The surface this binder covers runs from a helix and its neighbouring loops across to a set of strands, mixing hydrophobic side chains with charged ones. It belongs to a putative DNA ligase from Micrococcaceae, and the sequence shown may be a single domain of that protein.

Target: MDESIPRALQPPVAVALAKLVRTFPGPRALPGGLWAEPKWDGYRTVALVEPAGVTLWSRQGKELTRILPDLVSAMEAQVPPGVVLDGEAVIWNGDRLDFEALQRRMVTSKAALPALVQELPASFAAFDVLAVAGQDIRDVPFSGRRKLLEELARDWTAPLNLSPATTDMDLAKDWLKDLSATGVEGLVFKGASQPYEGSRS

The starting design is a 79-residue minibinder: MTYEELFDEAMEYIREYAEENGGISLIELMAATVELLRERLEEQEGEDDEEEDYPGYWWLYFPGSPDSDDDDYEEYYDR

This is the structural model for those sequences.
């Protein structure tokens, strides 16, 4: 059929948010079993990949397309139309995430932006998929959406990246120790059987 | 049988059928897999229409580095 993105997923997209917890959750704390992912330090970015082109959006509905032309080009090349991705746009400066480099893009003139993009290119860390073939799949449990995302990402090349995710909580605890030096902010925990819910409880 | 096992079985079934019948694009395979799973789950359940309360996602920030001011407390990790 047609690969248009459904109206309910047009910006602003009600993105899934996470509540802060103070202690590492138990393995049964969330429905269906616990998954852990890195919490990236960048801009939450919803990508609408439509036949007419790619647009990128903040959770507030601000269009990010203009300041992320490197990600737009990569998605046009590597993501089929009818897909909505949920992820984090980040910039690496050496081995550390550089949030200020993103802020600089936001305020840089159109004429000066290409040099900034070339100096410090962006990366996209995809951690969810909300539509495939123009079908809203937010009702699909996280474990299913993750499997679909892994299939989409199988042959991706930079700057598109699949954000890692694990059910191995010993590995997640290693991440807690090993990733802090890069500027990753923490871990996000999701339940395997949770649908995508776009607002706080 | 777990949802993950049902998902894998459905996707493999559709992939094998499509390979014998002219192929299928990745995006079509994904859409068909979702549709088949929705149908199977409706046939199995169909009775409990009350929504389950889902607790949302959680996050834990790394100790000792990030600022911990009140603006970040119990809030979302993005902007």
């Amino acid at each position: 059929m047609d690969e248009s993105i459904p109206r309910a997923l047009q910006p602003p997209v009600a993105v899934a948010l996470a509540k802060l917890v103070r202690t590492f959750p138990g393995p049964r704390a969330l429905p269906g079993g616990l998954w852990a992912e890195p919490k990236w330090d960048g801009y939450r970015t919803v990508a609408l990949v439509e036949p007419a082109g790619v647009t990128l959006w903040s959770r507030q509905g601000k269009e990010l397309t203009r300041i992320l032309p490197d990600l737009v080009s990569a998605m046009e090349a590597q993501v089929p139309p009818g897909v909505v991705l949920d992820g984090e746009a980040v910039i690496w400066n050496g081995d550390r995430l550089d949030f200020e480099a993103l802020q600089r893009r936001m305020v840089t003139s159109k004429a000066a932006l290409p040099a900034l993009v070339q100096e410090l290119p962006a990366s996209f860390a995809a951690f969810d998929v909300l539509a495939v073939a123009g079908q809203d799949i937010r009702d699909v449990p996280f474990s299913g959406r993750r499997k679909l995302l892994e299939e989409l990402a199988r042959d991706w090349t930079a700057p598109l990246n699949l954000s890692p995710a694990t059910t191995d909580m010993d590995l997640a605890k290693d991440w807690l120790k090993d990733l802090s030096a890069t500027g990753v902010e923490g871990l996000v925990f999701k339940g395997a059987s949770q649908p995508y819910e776009g607002s706080r409880s | 049988m777990t949802y993950e096992e049902l998902f894998d079985e459905a996707m493999e079934y559709i992939r094998e059928y499509a390979e014998e019948n002219g192929g299928i694009s990745l995006i079509e395979l994904m859409a068909a897999t979702v549709e088949l799973l929705r149908e199977r789950l409706e046939e199995q359940e169909g009775e409990d229409d009350e929504e389950e309360d889902y607790p949302g996602y959680w996050w834990l920030y790394f100790p000792g580095s990030p600022d911990s001011d009140d603006d970040d407390y119990e809030e979302y990790y993005d902007r």

Nothing here has been tested at the bench, so all structures and outcomes are computed. The mutants form a ranked series, each made from and compared with the incumbent, the best design so far. Edits carry forward only when their mutant becomes the incumbent.

F7W/I27L/E74R/Y76F underperforms the start in silico. The edits enlarge an aromatic in the binder's first helix, reshape a hydrophobic side chain in its second, and reverse a charge and remove a hydroxyl in its tail. Neither design can be placed reliably on the target, so contacts offer no explanation.

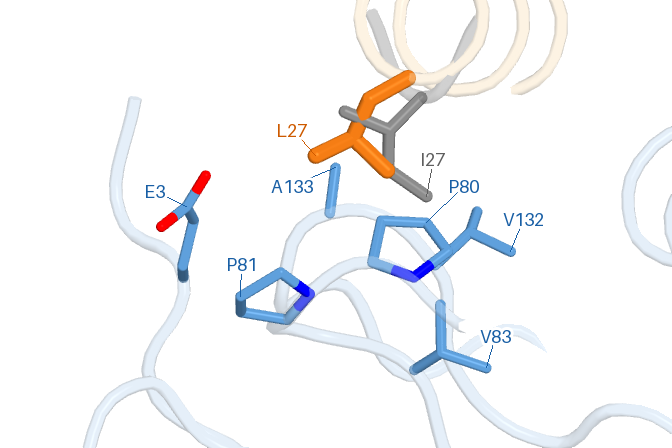
I27L near target P80, V132 and A133, with the old side chain gray, the new one orange and target residues blue. These views use one predicted model apiece and draw its polar contacts as dashes; a bond that most other predictions lack is treated as absent in the text.

R79T leaves predicted affinity about where it was. With or without the positive side chain at its C-terminus, the binder has no dependable placement.

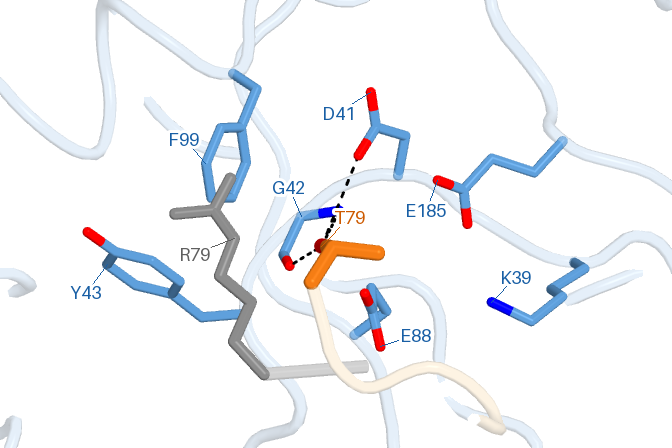
R79T near target K39, D41 and F99, with the old binder laid onto the new pose.

W59Y brings a predicted gain and becomes the incumbent. The binder now takes a defined position, with Y59, on its strand, lying against target K19, V21, A29, L30 and F189 and pairing backbones with F189. The smaller ring plausibly suits this largely hydrophobic patch and helps align the strand.

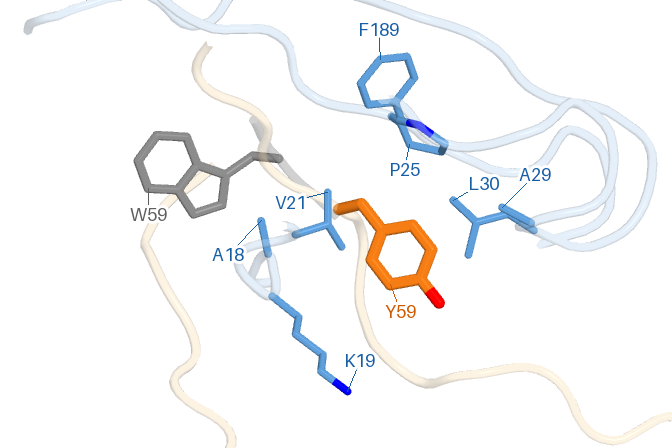
W59Y among target K19, V21, A29, L30 and F189.

With F62R, computed binding holds steady. This loop residue stops packing against target L20, E185 and G186 and brings a positive charge close to target K39. Binder R79 gains contacts with target D41 and F99, which may compensate.

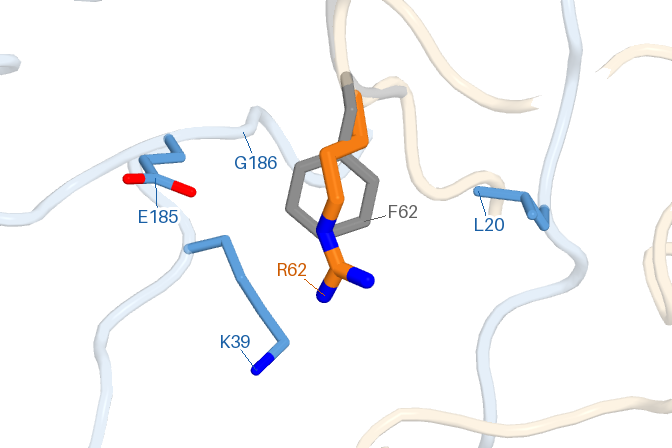
F62R beside target L20, K39, E185 and G186.

R79I makes little predicted difference. Isoleucine keeps the contact with target F127 and V188 but gives up a salt bridge to E37 and hydrogen bonds to P38 and K39. It also removes a like charge near target K190, so costs and benefits may cancel.

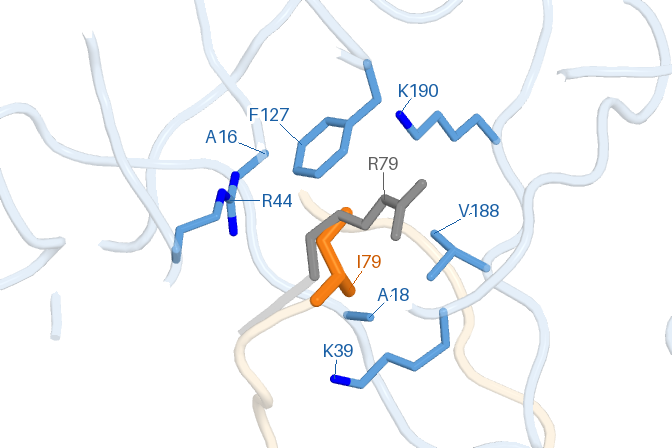
R79I near target R44, F127, V188 and K190.

For A31F, predicted affinity decreases. The alanine, in the second helix, only grazes target M1 and A133, and the mutant has no reliable pose. There may be too little room for a ring.

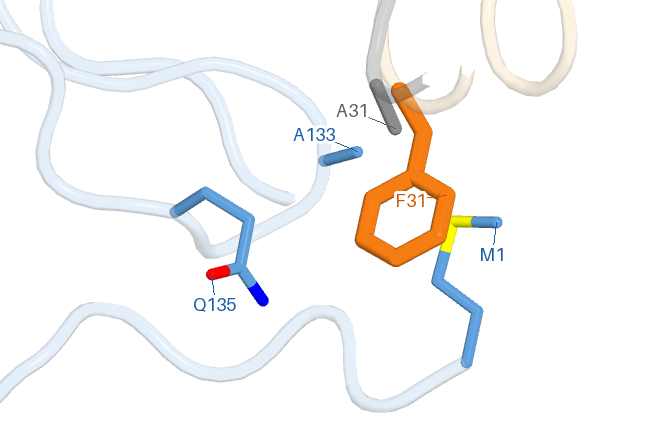
A31F beside target M1, A133 and Q135.

L60E performs on a par with the incumbent in silico. Glutamate preserves the strand's backbone hydrogen bonds to target K19 and V21 and adds a salt bridge to K39. That charge pair may only repay the cost of drawing a carboxylate away from water.

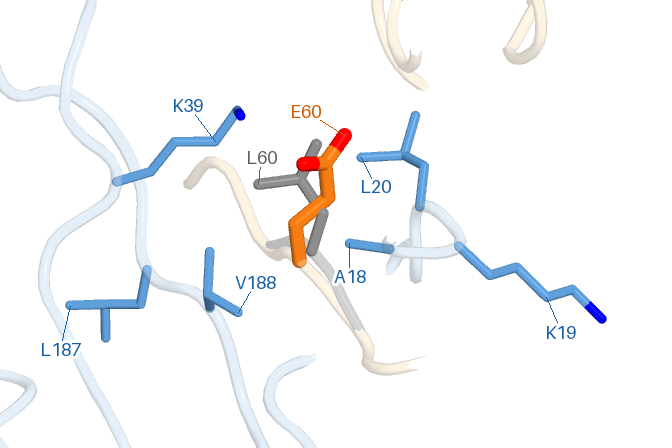
L60E among target A18, K19, L20 and K39.

Y3V/M30I/R38K/Y57R gives a predicted loss. In the incumbent, Y3 rests on target P141, M30 on target V132, L148 and L152, and Y57 on target K19, while R38 forms a salt bridge with target D139. The mutant cannot be placed with confidence, and no single edit can be blamed.

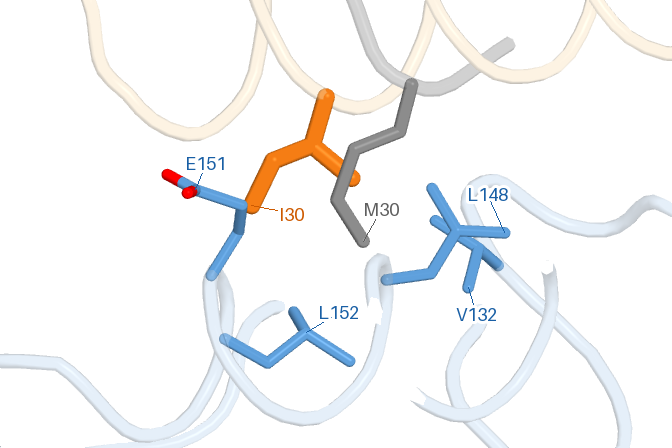
M30I among target V132, L148, E151 and L152.

Y3R/L26R/L29F/P66E produces a large predicted gain and takes over as the incumbent. Binder R3 keeps the contact with target P141 and adds a hydrogen bond to the backbone of D139. In the second helix, R26 still touches target E151, as leucine did, but also bonds to its backbone and forms a salt bridge with target D155, despite the nearby positive R154.

Binder positions 29 and 66 previously made no lasting contact. Now F29 leans on target E151, and the loop residue E66 pairs backbones with target R22 and touches T23. Arginine seems well matched to the acidic end of the target helix, but the credit belongs to the four edits together.

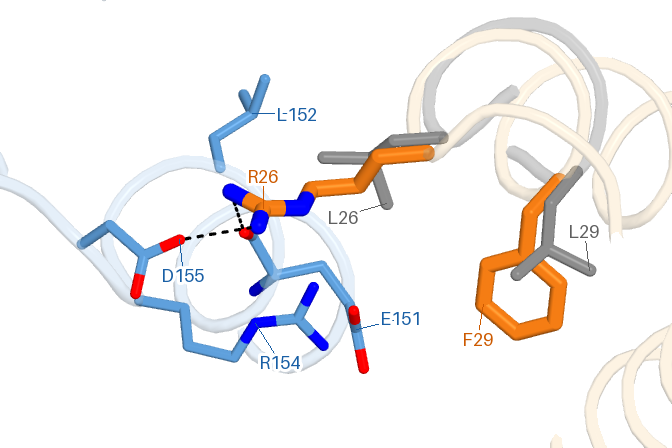
L26R and L29F beside target E151, L152, R154 and D155.

Predicted affinity increases with L37Y, making this mutant the incumbent. Both side chains reach from the second helix to target V140, which the broader ring may cover better. Elsewhere, binder S65 gains a hydrogen bond to the backbone of target V21, while binder R3 loses its bond to target D139. The contacts do not clearly account for the result.

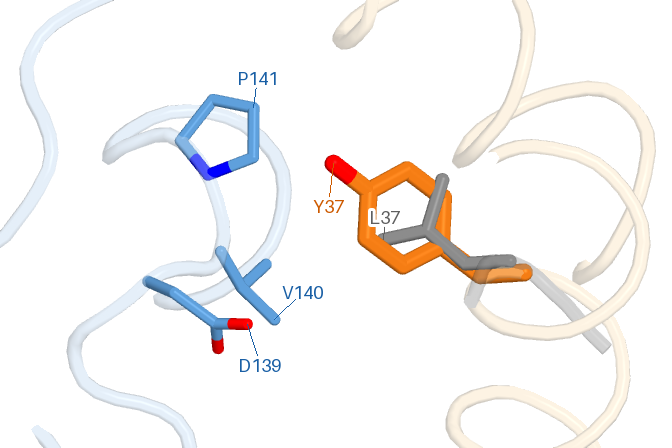
L37Y beside target D139, V140 and P141.

Computed binding goes down steeply with R3F/Y59L/Y77F/D78Q. Binder F3 still meets target P141, and in the tail F77 packs against target L17, A18 and K39 while Q78 makes only glancing contact. The strand, however, slips: L59 leaves the tyrosine's patch and takes the backbone bonds that binder L60 made to target K19 and V21. Losing the aromatic anchor is a plausible cause, though that edit is not tested alone.

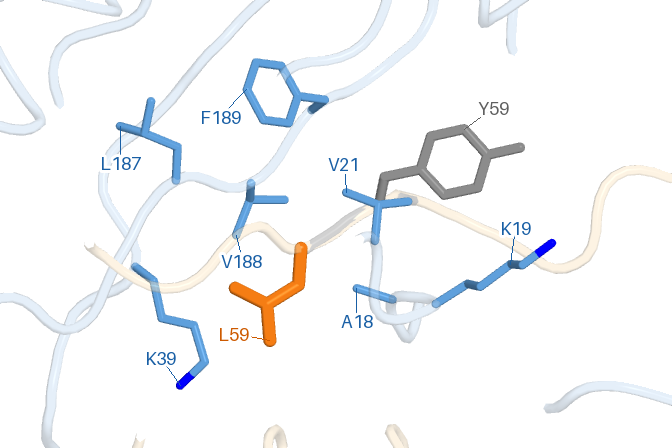
Y59L among target K19, V21, K39 and F189.

R15A is about neutral in silico. It removes a salt bridge from the first helix to target E151, suggesting that this pair contributes little, as is common for charges exposed to water.

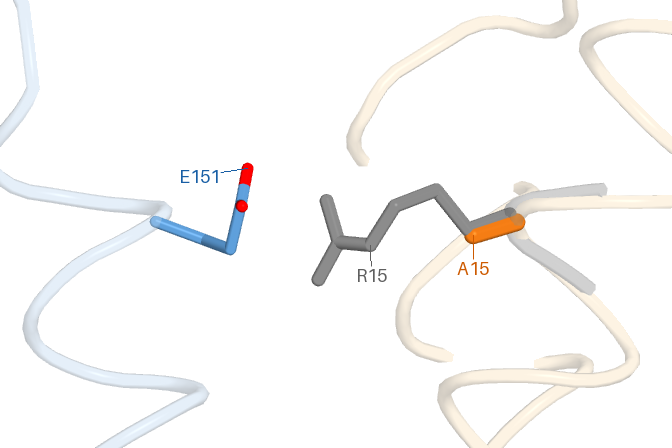
R15A beside target E151.

V34L has no appreciable effect on predicted affinity. From the second helix, leucine retains valine's contact with target I137 and also reaches L148. The site apparently accepts a slightly larger hydrophobic group without rewarding it.

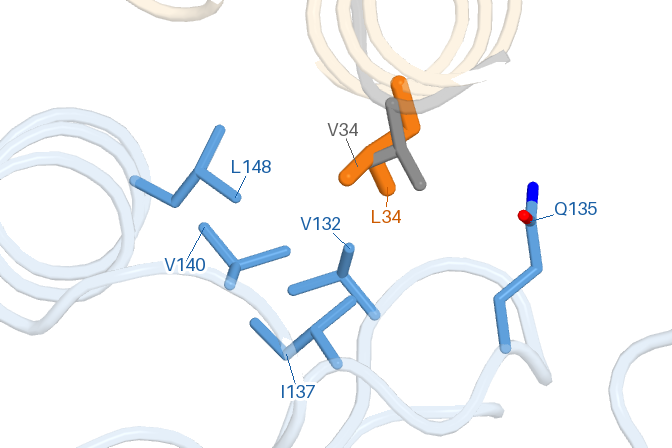
V34L among target V132, I137, V140 and L148.

E4I/M30A/R38F/D71E leads to a large predicted loss. Binder I4 cannot make glutamate's hydrogen bonds to target S193, and A30 scarcely reaches the hydrophobic patch that methionine covered. Binder F38 trades polar bonds with target Q135, D136 and D139 for packing on V140, and binder E71 loses the salt bridge to target R22. Each change could contribute, and their shares are unknown.

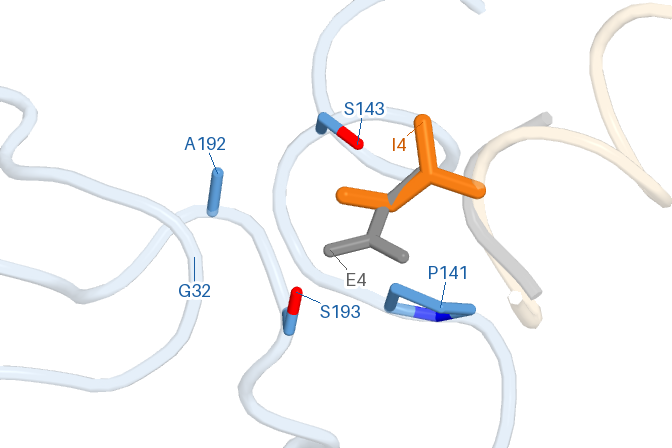
E4I near target P141, A192 and S193.

With E66S, computed binding stays level. Serine only brushes target L20 and R22, and both it and binder S65 lose their hydrogen bonds to the target backbone. These loop contacts appear dispensable.

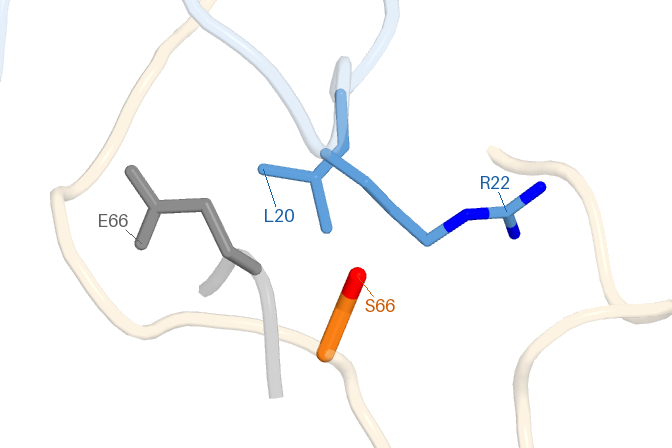
E66S near target L20 and R22, with the old binder laid onto the new pose.

M30L roughly matches the incumbent in silico. Leucine meets the same target residues, V132, L148, E151 and L152, so hydrophobic bulk probably matters more here than methionine's sulfur or flexibility.

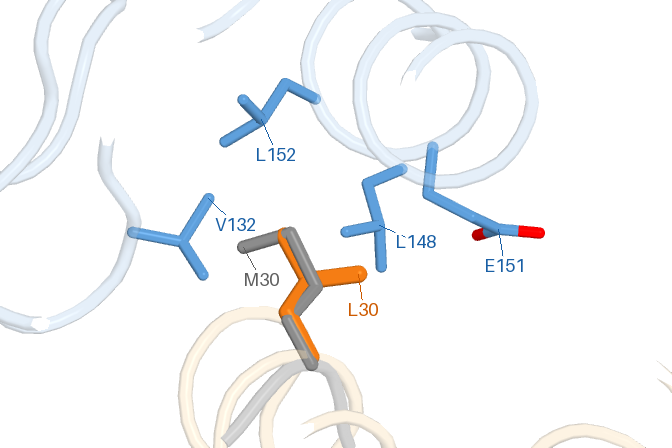
M30L among target V132, L148, E151 and L152.

Predicted affinity decreases sharply with V34E. Valine sat against target I137, whereas the mutant has no trustworthy pose. Since leucine is tolerated here, the likely problem is burying a charge against a nonpolar surface.

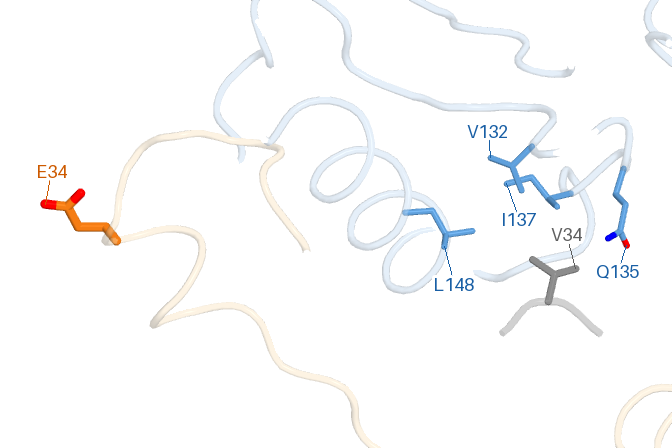
V34E near target V132, I137 and L148, with the mutant laid onto the earlier design's pose.

M30L/W58R/Y59W/E75D yields neither a clear predicted gain nor a loss. Binder L30 keeps methionine's contacts, and D75 gives up only a faint touch. The strand shifts, so W59 occupies the site that W58 held against target A16, A18, V188, K190 and Y196, leaving binder R58 against target K19. One tryptophan seems to stand in for the other, so the result does not show that this site can be left empty.

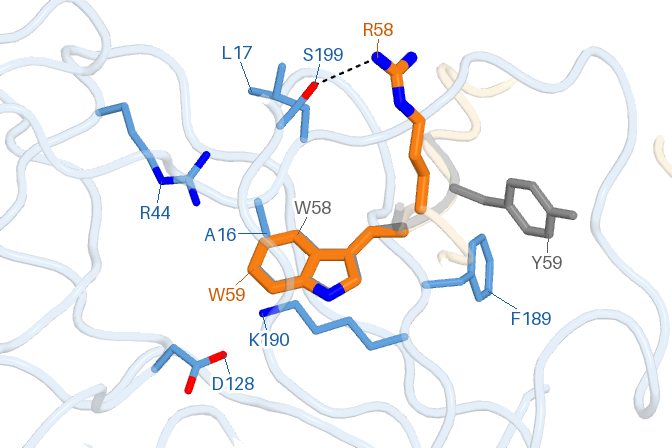
Y59W and W58R near target A16, L17, F189 and K190.

The best design overall is the L37Y mutant, which carries Y3R/L26R/L29F/L37Y/W59Y/P66E. It far outperforms the start in silico, and its interface is predicted with confidence.

Final design: MTREELFDEAMEYIREYAEENGGISRIEFMAATVELYRERLEEQEGEDDEEEDYPGYWYLYFPGSEDSDDDDYEEYYDR

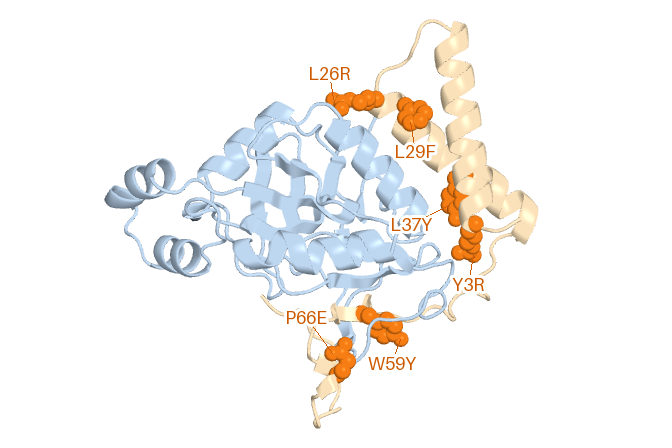
The final complex, with the target pale blue, the binder pale orange and side chains that differ from the start as orange spheres.

Against this target, the predictions favor a binder strand at positions 58 to 61 that pairs with the target backbone and presents aromatic side chains. That means a tryptophan against target A18, V188 and Y196, and tyrosine at binder position 59 against target V21, L30 and F189. Binder position 60 accepts leucine or glutamate.

On the binder's second helix, they favor methionine or leucine at 30, a small residue at 31, valine or leucine at 34 and tyrosine at 37. Binder R3, R26 and F29 are supported only as part of a group, and the polar contacts of binder E4 and R38 look worth keeping on similarly shared evidence. Positions 15, 62, 66 and 79 tolerate the replacements tried. The predictions argue against a bulky ring at 31, a negative charge at 34 and, less certainly, trimming 30 to alanine or giving up the aromatic ring at 59.